# A nanobody for an Omp19-like inhibitor domain: an oily strand face ringed by acids

The target is an alkaline proteinase inhibitor/outer membrane lipoprotein Omp19 domain-containing protein from Histidinibacterium lentulum, shown here as a sequence that may be one domain of it. Its site poses two chemical problems at once. Strands present a broad nonpolar surface of methionine, valine and leucine, including M41, V55, L58, L60, V91, M102 and M114, with F78, M79 and M81 on a nearby loop. Around that surface sit acids: E33, D37, E39, D84, D108 and E112. A binder has to cover the first and answer the second.

The binder is a nanobody, numbered sequentially along the chain shown. Nothing here was measured: the structures are modelled, and each change in binding reflects how a structure prediction model scored the variant's interface.

Target sequence: MAQPVAGAPPQGTAPAPASLQERLSGSRLDLREQGGDAEPMTMLLNADGTSQTSVAGLTLTARWQATGDQLCQTDVRFMGMPSDDPSPQCVRVAVSGDRITMTGPGSDGDPETMTGTITPL

Starting binder, the first working design: QVQLQESGGGLVQAGGSLRLSCAASGSIKLSGVMTWYRQAPGKQREWVATMWPFWGRIYASSVEGRFTLSRDNAKNTVYLQMNSLKPEDTAVYYCNLRRRGAEYWGQGTQVTVSS

Modelled complex:
């Protein structure tokens, strides 16, 4: 008489992160603008809510938060100069596996899109 | 080679508005870090605002709430909308692109704000 294999959850199914915040916390994003001509962008999204964004050898720092499908940065600092504006700077985010797509508003309604990868810090 | 050209400067009364434009020539898209600086006669160049991809728009405290950066991808142009202008905003305004370790400047556009 054969014993059944002990009941385990289906193989290959991992629970989805509970939120975008949880998915991106402690991650590095390596991004480039769709179309292949853009300067690469690297983002570090630290678990403590701080971030660093680097483009063209320049770095800004901020606080980050993800709510729903939006990734937002506040308290942005660049060249040692803080902004007094408390308004968050937000983009829409879609994640599929280790791939990420970020879409921000364009000035005339044309969205700008960057795509790339998510890796752990 | 990337060449940047500012336009939209002029004379305006205090409280007025101007929109500056920065366009790149050729086929190169404005996809690096774009910055506006200004320099009044006899003074050091002052950082005004920086546009990053997406994150995008950071302002010096002296212009926060009055100046707004925007981008028009179809025209490959970055704008600086300047509202509630003050005589202290009088300067030559320069746009700047940082890309692939190089720095590019436009020739500047004069903004004069009268009392």
């Amino acid at each position: 008489m054969a014993q059944p294999v002990a009941g385990a959850p289906p193989q290959g199914t991992a629970p989805a992160p509970a939120s975008l915040q949880e998915r991106l916390s402690g991650s590095r994003l390596d991004l480039r603008e769709q179309g292949g001509d853009a300067e690469p962008m690297t983002m570090l999204l630290n678990a403590d809510g701080t971030s660093q964004t680097s483009v063209a050898g320049l770095t800004l720092t901020a606080r980050w938060q993800a709510t729903g499908d939006q990734l937002c940065q506040t308290d942005v600092r660049f060249m040692g100069m803080p902004s007094d504006d408390p308004s968050p700077q937000c983009v829409r985010v879609a994640v599929s596996g280790d791939r990420i797509t970020m879409t921000g508003p364009g000035s005339d309604g044309d969205p700008e899109t960057m795509t790339g990868t998510i890796t752990p810090l | 080679q990337v060449q940047l050209q500012e336009s939209g400067g002029g004379l305006v009364q205090a409280g007025g508005s101007l929109r500056l434009s920065c366009a790149a020539s050729g086929s190169i898209k404005l996809s690096g870090v774009m910055t506006w600086y200004r320099q009044a006669p006899g003074k050091q160049r002052e950082w005004v605002a920086t546009m990053w991809p997406f994150w995008g728009r950071i302002y010096a405290s002296s212009v926060e709430g009055r100046f707004t950066l925007s981008r028009d991808n179809a025209k490959n142009t970055v704008y600086l909308q300047m509202n509630s202008l003050k005589p202290e905003d009088t300067a030559v305004y320069y746009c700047n692109l940082r890309r692939r370790g190089a720095e590019y400047w436009g020739q500047g556009t004069q903004v004069t704000v009268s009392s």

## T50K/R98G

T50, in CDR2, rested on the target's F78, while R98, in CDR3, lay along L58. The variant put a lysine at the first position and a glycine at the second. Predicted effect on the binder's hold on the target: looser. The working design stayed as it was.

K50 still reached F78, but G98 had only a slight contact with A56, and the binder's W47 came away from F78. Glycine has no side chain to cover L58, which may have contributed, though the two changes were not separated.

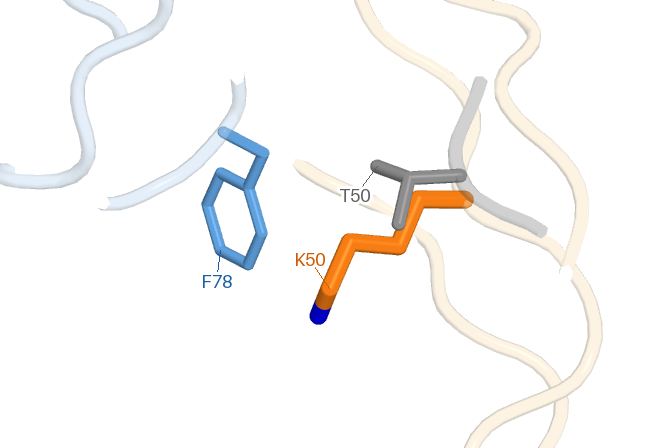
T50K in close-up, with the old side chain gray, the new one orange and the target's F78 blue. Only one of the repeated predictions is pictured each time, with dashes for its possible hydrogen bonds; the text counts only contacts that most of the models share.

## G32H/W52Q

G32, in CDR1, only grazed the target's E39. W52, in CDR2, covered much more: S54, V55, L58, T59, L60 and F78. The variant placed histidine and glutamine there. Its interaction was predicted to keep the strength of the working design, which was left unchanged.

The H32 side chain hydrogen-bonded to the backbone of D37, and the binder's K29 and L30 gained contacts with E33. Q52 kept only L60. New polar contacts in CDR1 may have offset the lost aromatic surface.

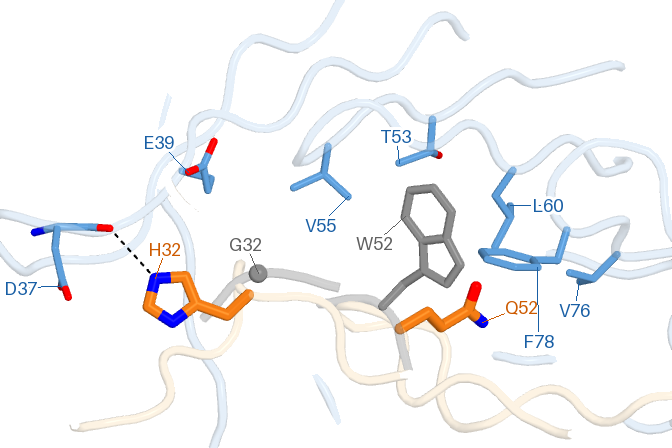
G32H and W52Q in close-up, with D37, E39, V55, L60 and F78 among the target residues drawn.

## I28A

I28 sits in CDR1 and had no lasting contact with the target. The change cut it back to alanine. Model output for I28A: unaltered predicted binding to the target. It was not carried forward.

A28 made no lasting contact either. Elsewhere, the binder's P53 gained M41 and W47 lost F78. A position that does not touch the target probably has little to lose from a smaller side chain.

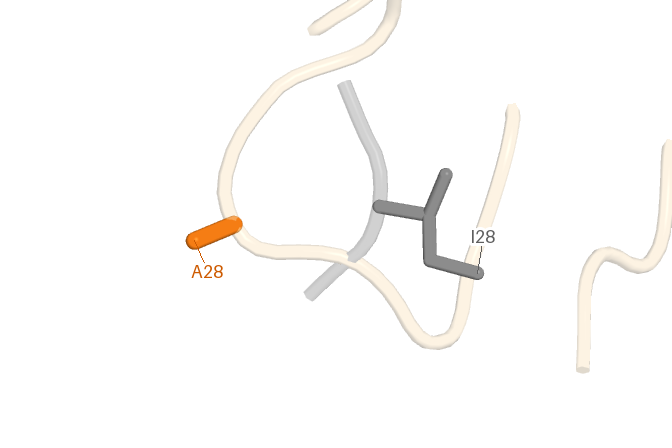
I28A in close-up, with the old binder laid onto the new pose and no target residue near enough to be drawn.

## G32N

This change returned to G32 and its slight contact with E39, this time adding asparagine alone. With G32N, the predicted hold of the binder on the target tightened greatly, and the variant became the working design.

The N32 side chain hydrogen-bonded to the backbone of E39 and lay against that residue. The binder's W47 gained M79, and I58 gained F78 and M81, while F54 and W55 gave up a few contacts. The likely reason is that asparagine brought a polar side chain to a spot where glycine had none.

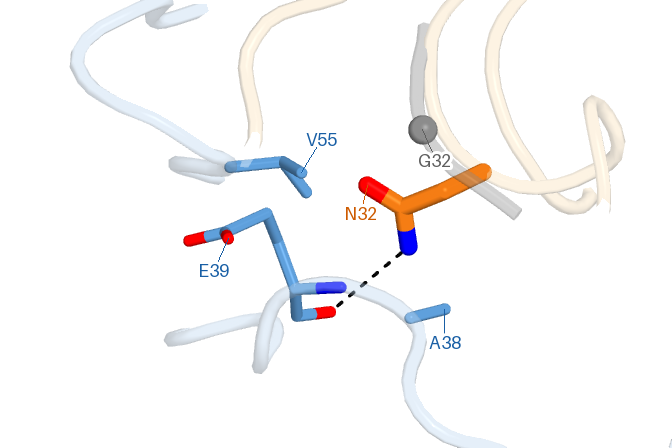
G32N in close-up, with the target's A38, E39 and V55 drawn.

## Y59H

Y59, in CDR2, lay against the target's D84. Histidine took its place. With this change made, binding was predicted to be comparable, and the working design kept its tyrosine.

H59 held the same contact with D84. Both side chains are aromatic rings with a polar group, which may be why one could stand in for the other.

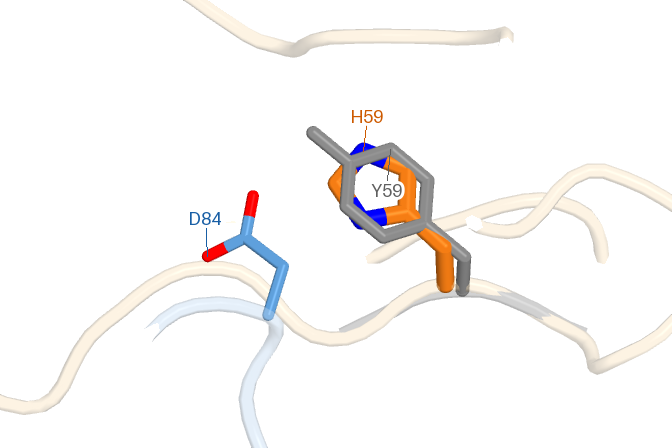
Y59H in close-up, with the target's D84 drawn.

## R57N/R99L

R57, in CDR2, shared a backbone-to-backbone hydrogen bond with the target's D84. R99, in CDR3, formed a salt bridge with D37. The variant replaced both arginines, one with asparagine and the other with leucine. Its predicted affinity increased relative to the working design, and both changes were carried forward.

N57 kept only a light touch on S83 and D84, while L99 settled against A38 and E39. The binder's P53 and W55 both gained M41. Leucine suits the nonpolar A38, but that hardly accounts for a gain made while losing a salt bridge; the contacts leave this result partly unexplained.

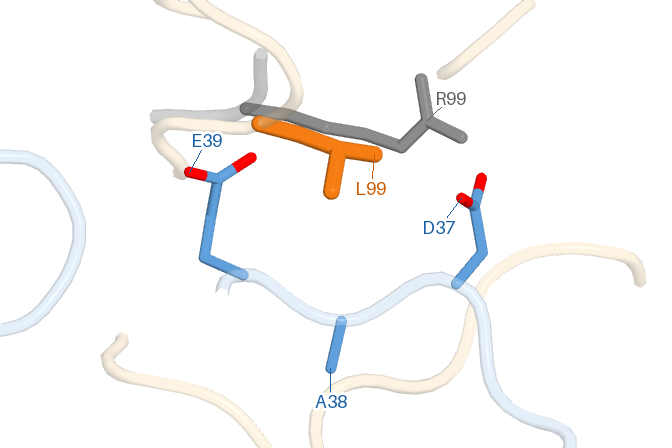
R99L in close-up, with the target's D37, A38 and E39 drawn.

## W52V/F54W

By now W52 covered T53, V55, L58, L60 and F78 on the target, along with S54 and T59. F54, also in CDR2, reached V91, M102, G104, E112 and M114. The variant shrank the first to valine and enlarged the second to tryptophan. Predicted effect on the binder's hold on the target: much looser. Neither change was kept.

W54 held every contact F54 had made and added T103 and P105. V52 kept only L60, and the binder's S31 lost its hydrogen bond to E33. Valine is far too small to replace tryptophan's surface, so position 52 is the likelier source of the loss, though this pairing cannot prove it.

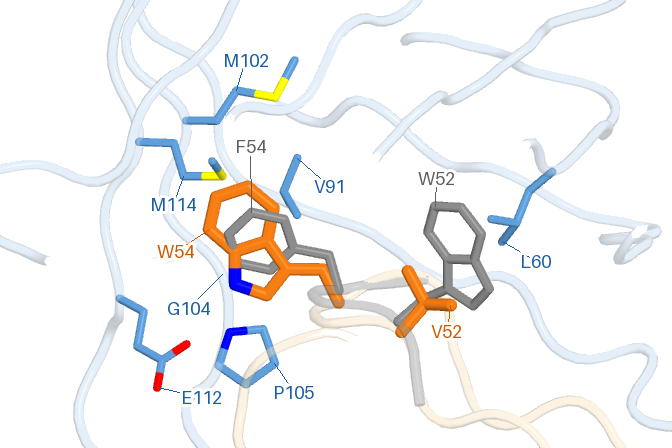
W52V and F54W in close-up, with L60, V91, M102, G104 and M114 among the target residues drawn.

## N32S/G56T

N32 touched the target's A38 and E39 and hydrogen-bonded to the backbone of E39. G56, in CDR2, only brushed Q89. They became serine and threonine. The interaction made by this variant was predicted to lose much of its strength against the working design, which was retained.

S32 had no lasting contact, while T56 brushed Q89 just as glycine had. The binder's K29 also lost its salt bridge with E33. Serine is shorter than asparagine and may not have reached, but the two changes came together.

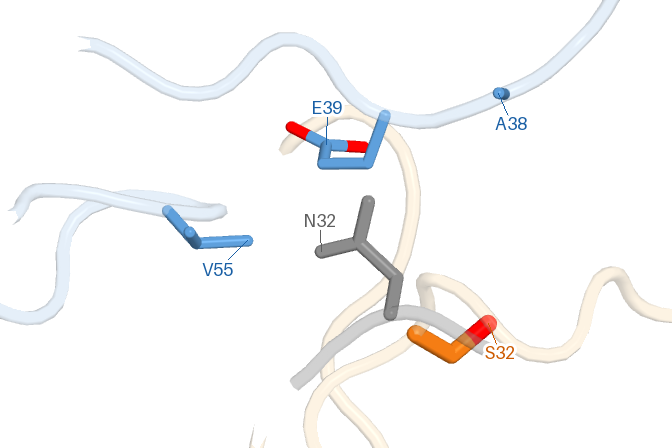
N32S in close-up, with the target's A38, E39 and V55 drawn.

## S31P/W52V/W55L/L99R

S31, in CDR1, hydrogen-bonded to the target's E33. W52 had its broad patch, and W55 spread over M41, M43, L71, Q73, Q89, V91 and M102. L99 lay against A38 and E39. All four were replaced. Model output for the variant: impaired predicted binding to the target. The working design stood.

R99 regained the salt bridge with D37, but V52 kept only L60, and L55 touched just T53, Q73 and V76. N32 lost its bond to the backbone of E39. The shrinkage of two large aromatic surfaces probably outweighed the recovered charge pair, although no single change can be blamed.

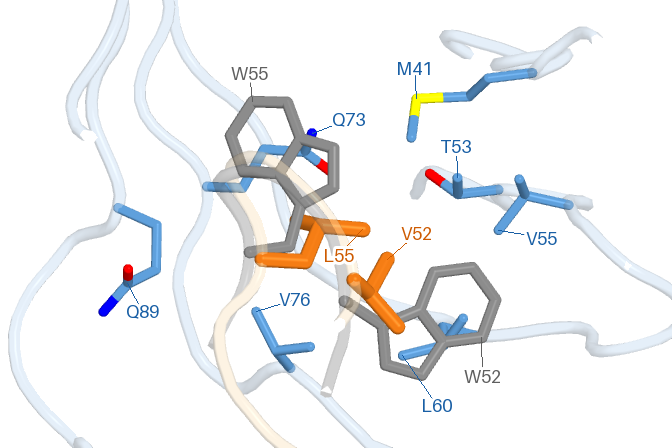
W52V and W55L in close-up, with M41, V55, L60, Q73 and Q89 among the target residues drawn.

## R98K

The R98 side chain hydrogen-bonded to the backbone of the target's A56 and lay against A56 and L58. Lysine replaced it, alone. With R98K, the predicted hold of the binder on the target was unchanged, and arginine stayed for the time being.

K98 made only light contact with E39, A56 and L58. Both side chains are long and positively charged, which may explain why the swap cost nothing.

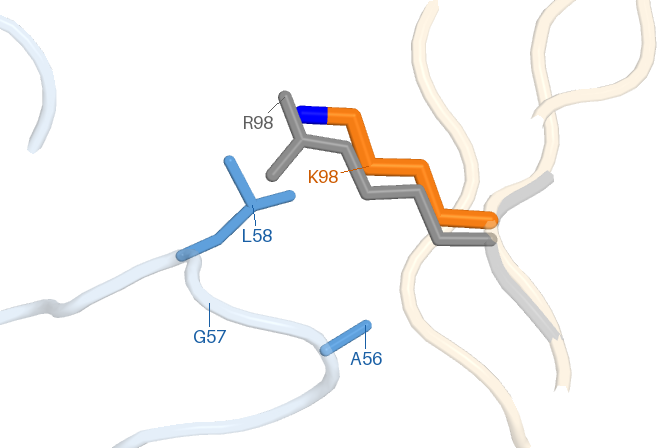
R98K in close-up, with the target's A56, G57 and L58 drawn.

## F54Y/R98K

Here R98K was tried again, with tyrosine replacing F54 on its patch of V91, M102, G104, E112 and M114. Binding was predicted to be comparable with both changes made, and neither was adopted.

Y54 exchanged most of that patch for G106 and a hydrogen bond to E112. K98 rested on A56. The binder's K29 and S31 lost their links to E33, while W55 gained a hydrogen bond to Q73. Tyrosine's polar hydroxyl may have made up for the lost nonpolar contact.

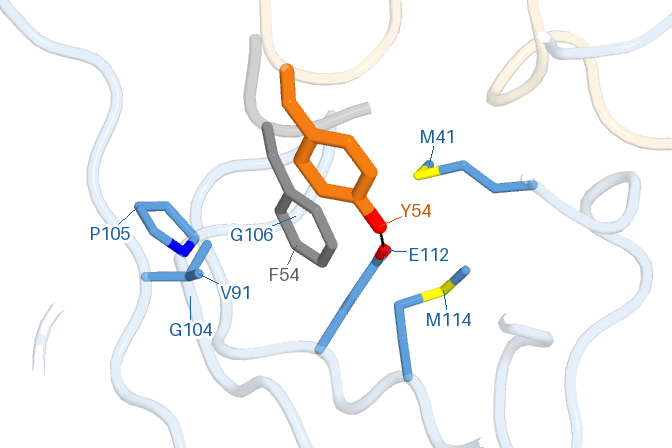
F54Y in close-up, with V91, G104, G106, E112 and M114 among the target residues drawn.

## N32K/F54I/W55D/R98Y

This variant altered four contact positions at once: N32 at A38 and E39, F54 and W55 on the nonpolar strands, and R98 at A56 and L58. Its predicted affinity decreased greatly relative to the working design, which went forward unaltered.

K32 formed salt bridges with E33 and E112. I54, however, kept only M41 and V91, D55 made just a hydrogen bond to Q73, and Y98 touched only A56. A charged aspartate is a poor match for the methionines W55 had covered, a likely part of the loss that cannot be separated from the rest.

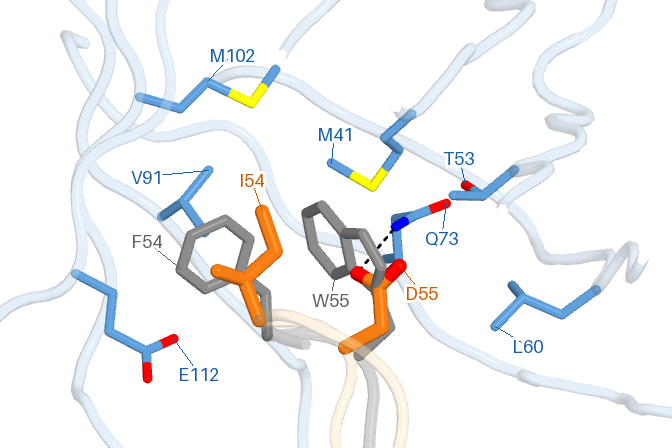
F54I and W55D in close-up, with M41, Q73, V91, M102 and E112 among the target residues drawn.

## S31P/P53G/R98K/A102V

S31 hydrogen-bonded to the target's E33, P53 lay on M41, and R98 held A56 and L58. A102, in CDR3, had no lasting contact. Predicted effect on the binder's hold on the target: tighter. All four changes entered the working design.

P31 moved onto A38, and K98 onto E39 and A56; G53 and V102 touched nothing lastingly. N32 now bonded to E33 through both its backbone and its side chain, giving up E39. R98K had been neutral alone, so the gain probably came from the other changes or the combination, and the contacts do not say which.

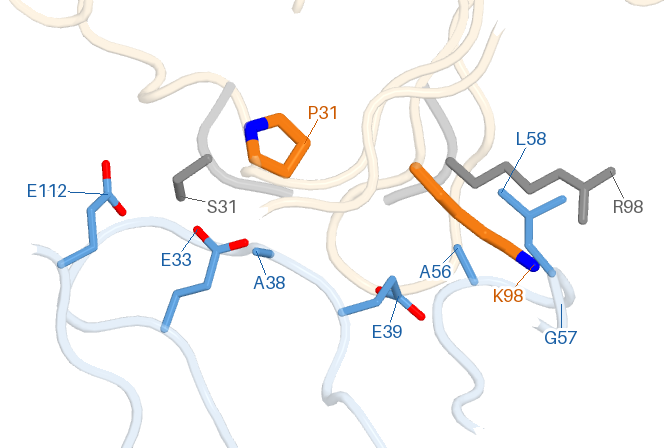
S31P and R98K in close-up, with E33, A38, E39, A56 and L58 among the target residues drawn.

## G53T

G53, newly arrived in CDR2, made no lasting contact. Threonine replaced it, alone. The interaction made by the G53T variant was predicted to lose strength against the working design, so glycine remained.

The new threonine only skimmed the target's M41. The binder's F54 gained M102, but N73 lost its hydrogen bond to E112. That lost bond may account for part of the drop; the contacts show no fuller reason.

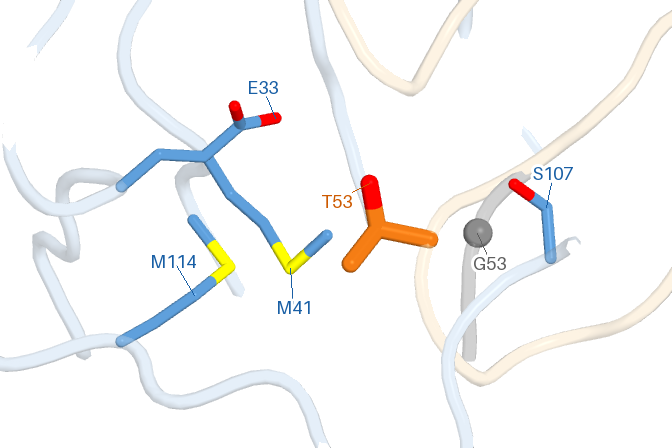
G53T in close-up, with the target's E33, M41, S107 and M114 drawn.

## T35S/L99V

T35, in CDR1, lightly touched the target's L58, and L99 lay against D37. Each was trimmed, to serine and valine. Model output for T35S/L99V: unaltered predicted binding to the target. The working design kept the larger pair.

S35 and V99 held the same contacts as before, though N32 lost its side-chain hydrogen bond to E33. Both replacements resemble the originals in character, which may be why so little changed.

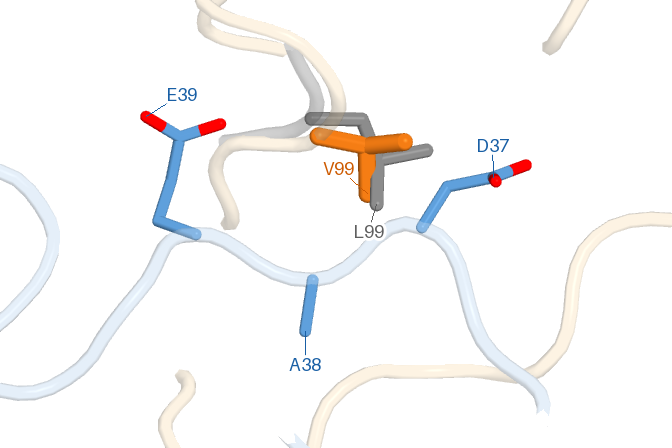
L99V in close-up, with the target's D37, A38 and E39 drawn.

## N32Y/F54Y/K98V/R100Y

N32 was bonded to E33, F54 covered V91, T103, G104, E112 and M114, and K98 touched E39 and A56. R100, in CDR3, formed a salt bridge with D37 and backbone hydrogen bonds to D37 and E39. With all four replaced, the predicted hold of the binder on the target loosened, and the changes were dropped.

Y32 lost E33, Y54 kept only V91 and added Q89, and V98 held its contacts. Y100 still touched D37 but without the salt bridge. An uncharged tyrosine cannot pair with that acid, one plausible cause among several.

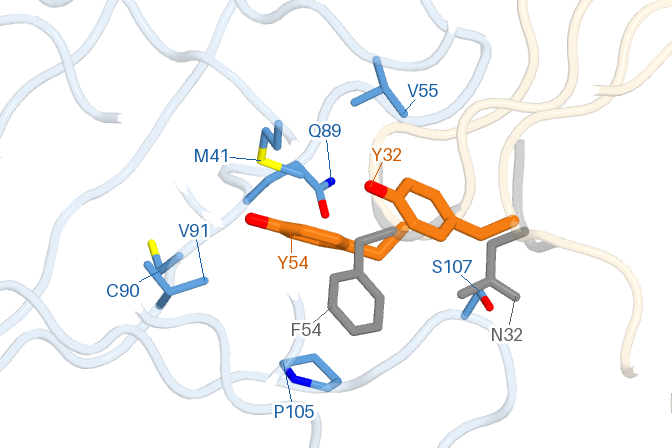
N32Y and F54Y in close-up, with the old binder laid onto the new pose and M41, V55, Q89, V91 and S107 among the target residues drawn.

## The design that came through

The best design overall was the one that took up S31P/P53G/R98K/A102V on top of G32N and R57N/R99L. Its binding was predicted to be far better than that of the starting nanobody, with a confidently modelled interface.

Final binder: QVQLQESGGGLVQAGGSLRLSCAASGSIKLPNVMTWYRQAPGKQREWVATMWGFWGNIYASSVEGRFTLSRDNAKNTVYLQMNSLKPEDTAVYYCNLKLRGVEYWGQGTQVTVSS

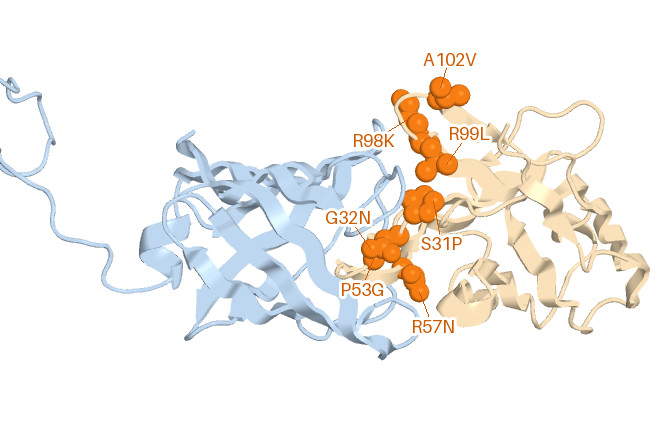
The whole final complex, with the target pale blue, the binder pale orange and the side chains that differ from the start shown as orange spheres.

## What this target wants from a binder

The predictions favor large aromatic side chains from CDR2 over the nonpolar strands. W52 and W55 carry much of that surface. Valine at 52, and leucine or aspartate at 55, appeared only in weaker variants, always alongside other changes; glutamine at 52 was tolerated beside G32H. At 54, phenylalanine is the safe choice. Tyrosine held level in one pairing, while isoleucine appeared only in a much weaker set.

At 32, the predictions favor asparagine, a clear gain over glycine when tested alone. Serine, lysine and tyrosine there all came in weaker combinations. At 98, a long, positively charged side chain suits the surroundings of E39 and A56, with lysine and arginine interchangeable. R100 is worth keeping for its salt bridge with D37. With it in place, position 99 can be nonpolar: leucine arrived in a gain, and valine matched it.

Glycine is favored over threonine at 53, while 28 and 59 tolerated the single changes tried. The things to avoid are shrinking the tryptophans, placing an acid over the methionines, and giving up the positive charge that faces D37.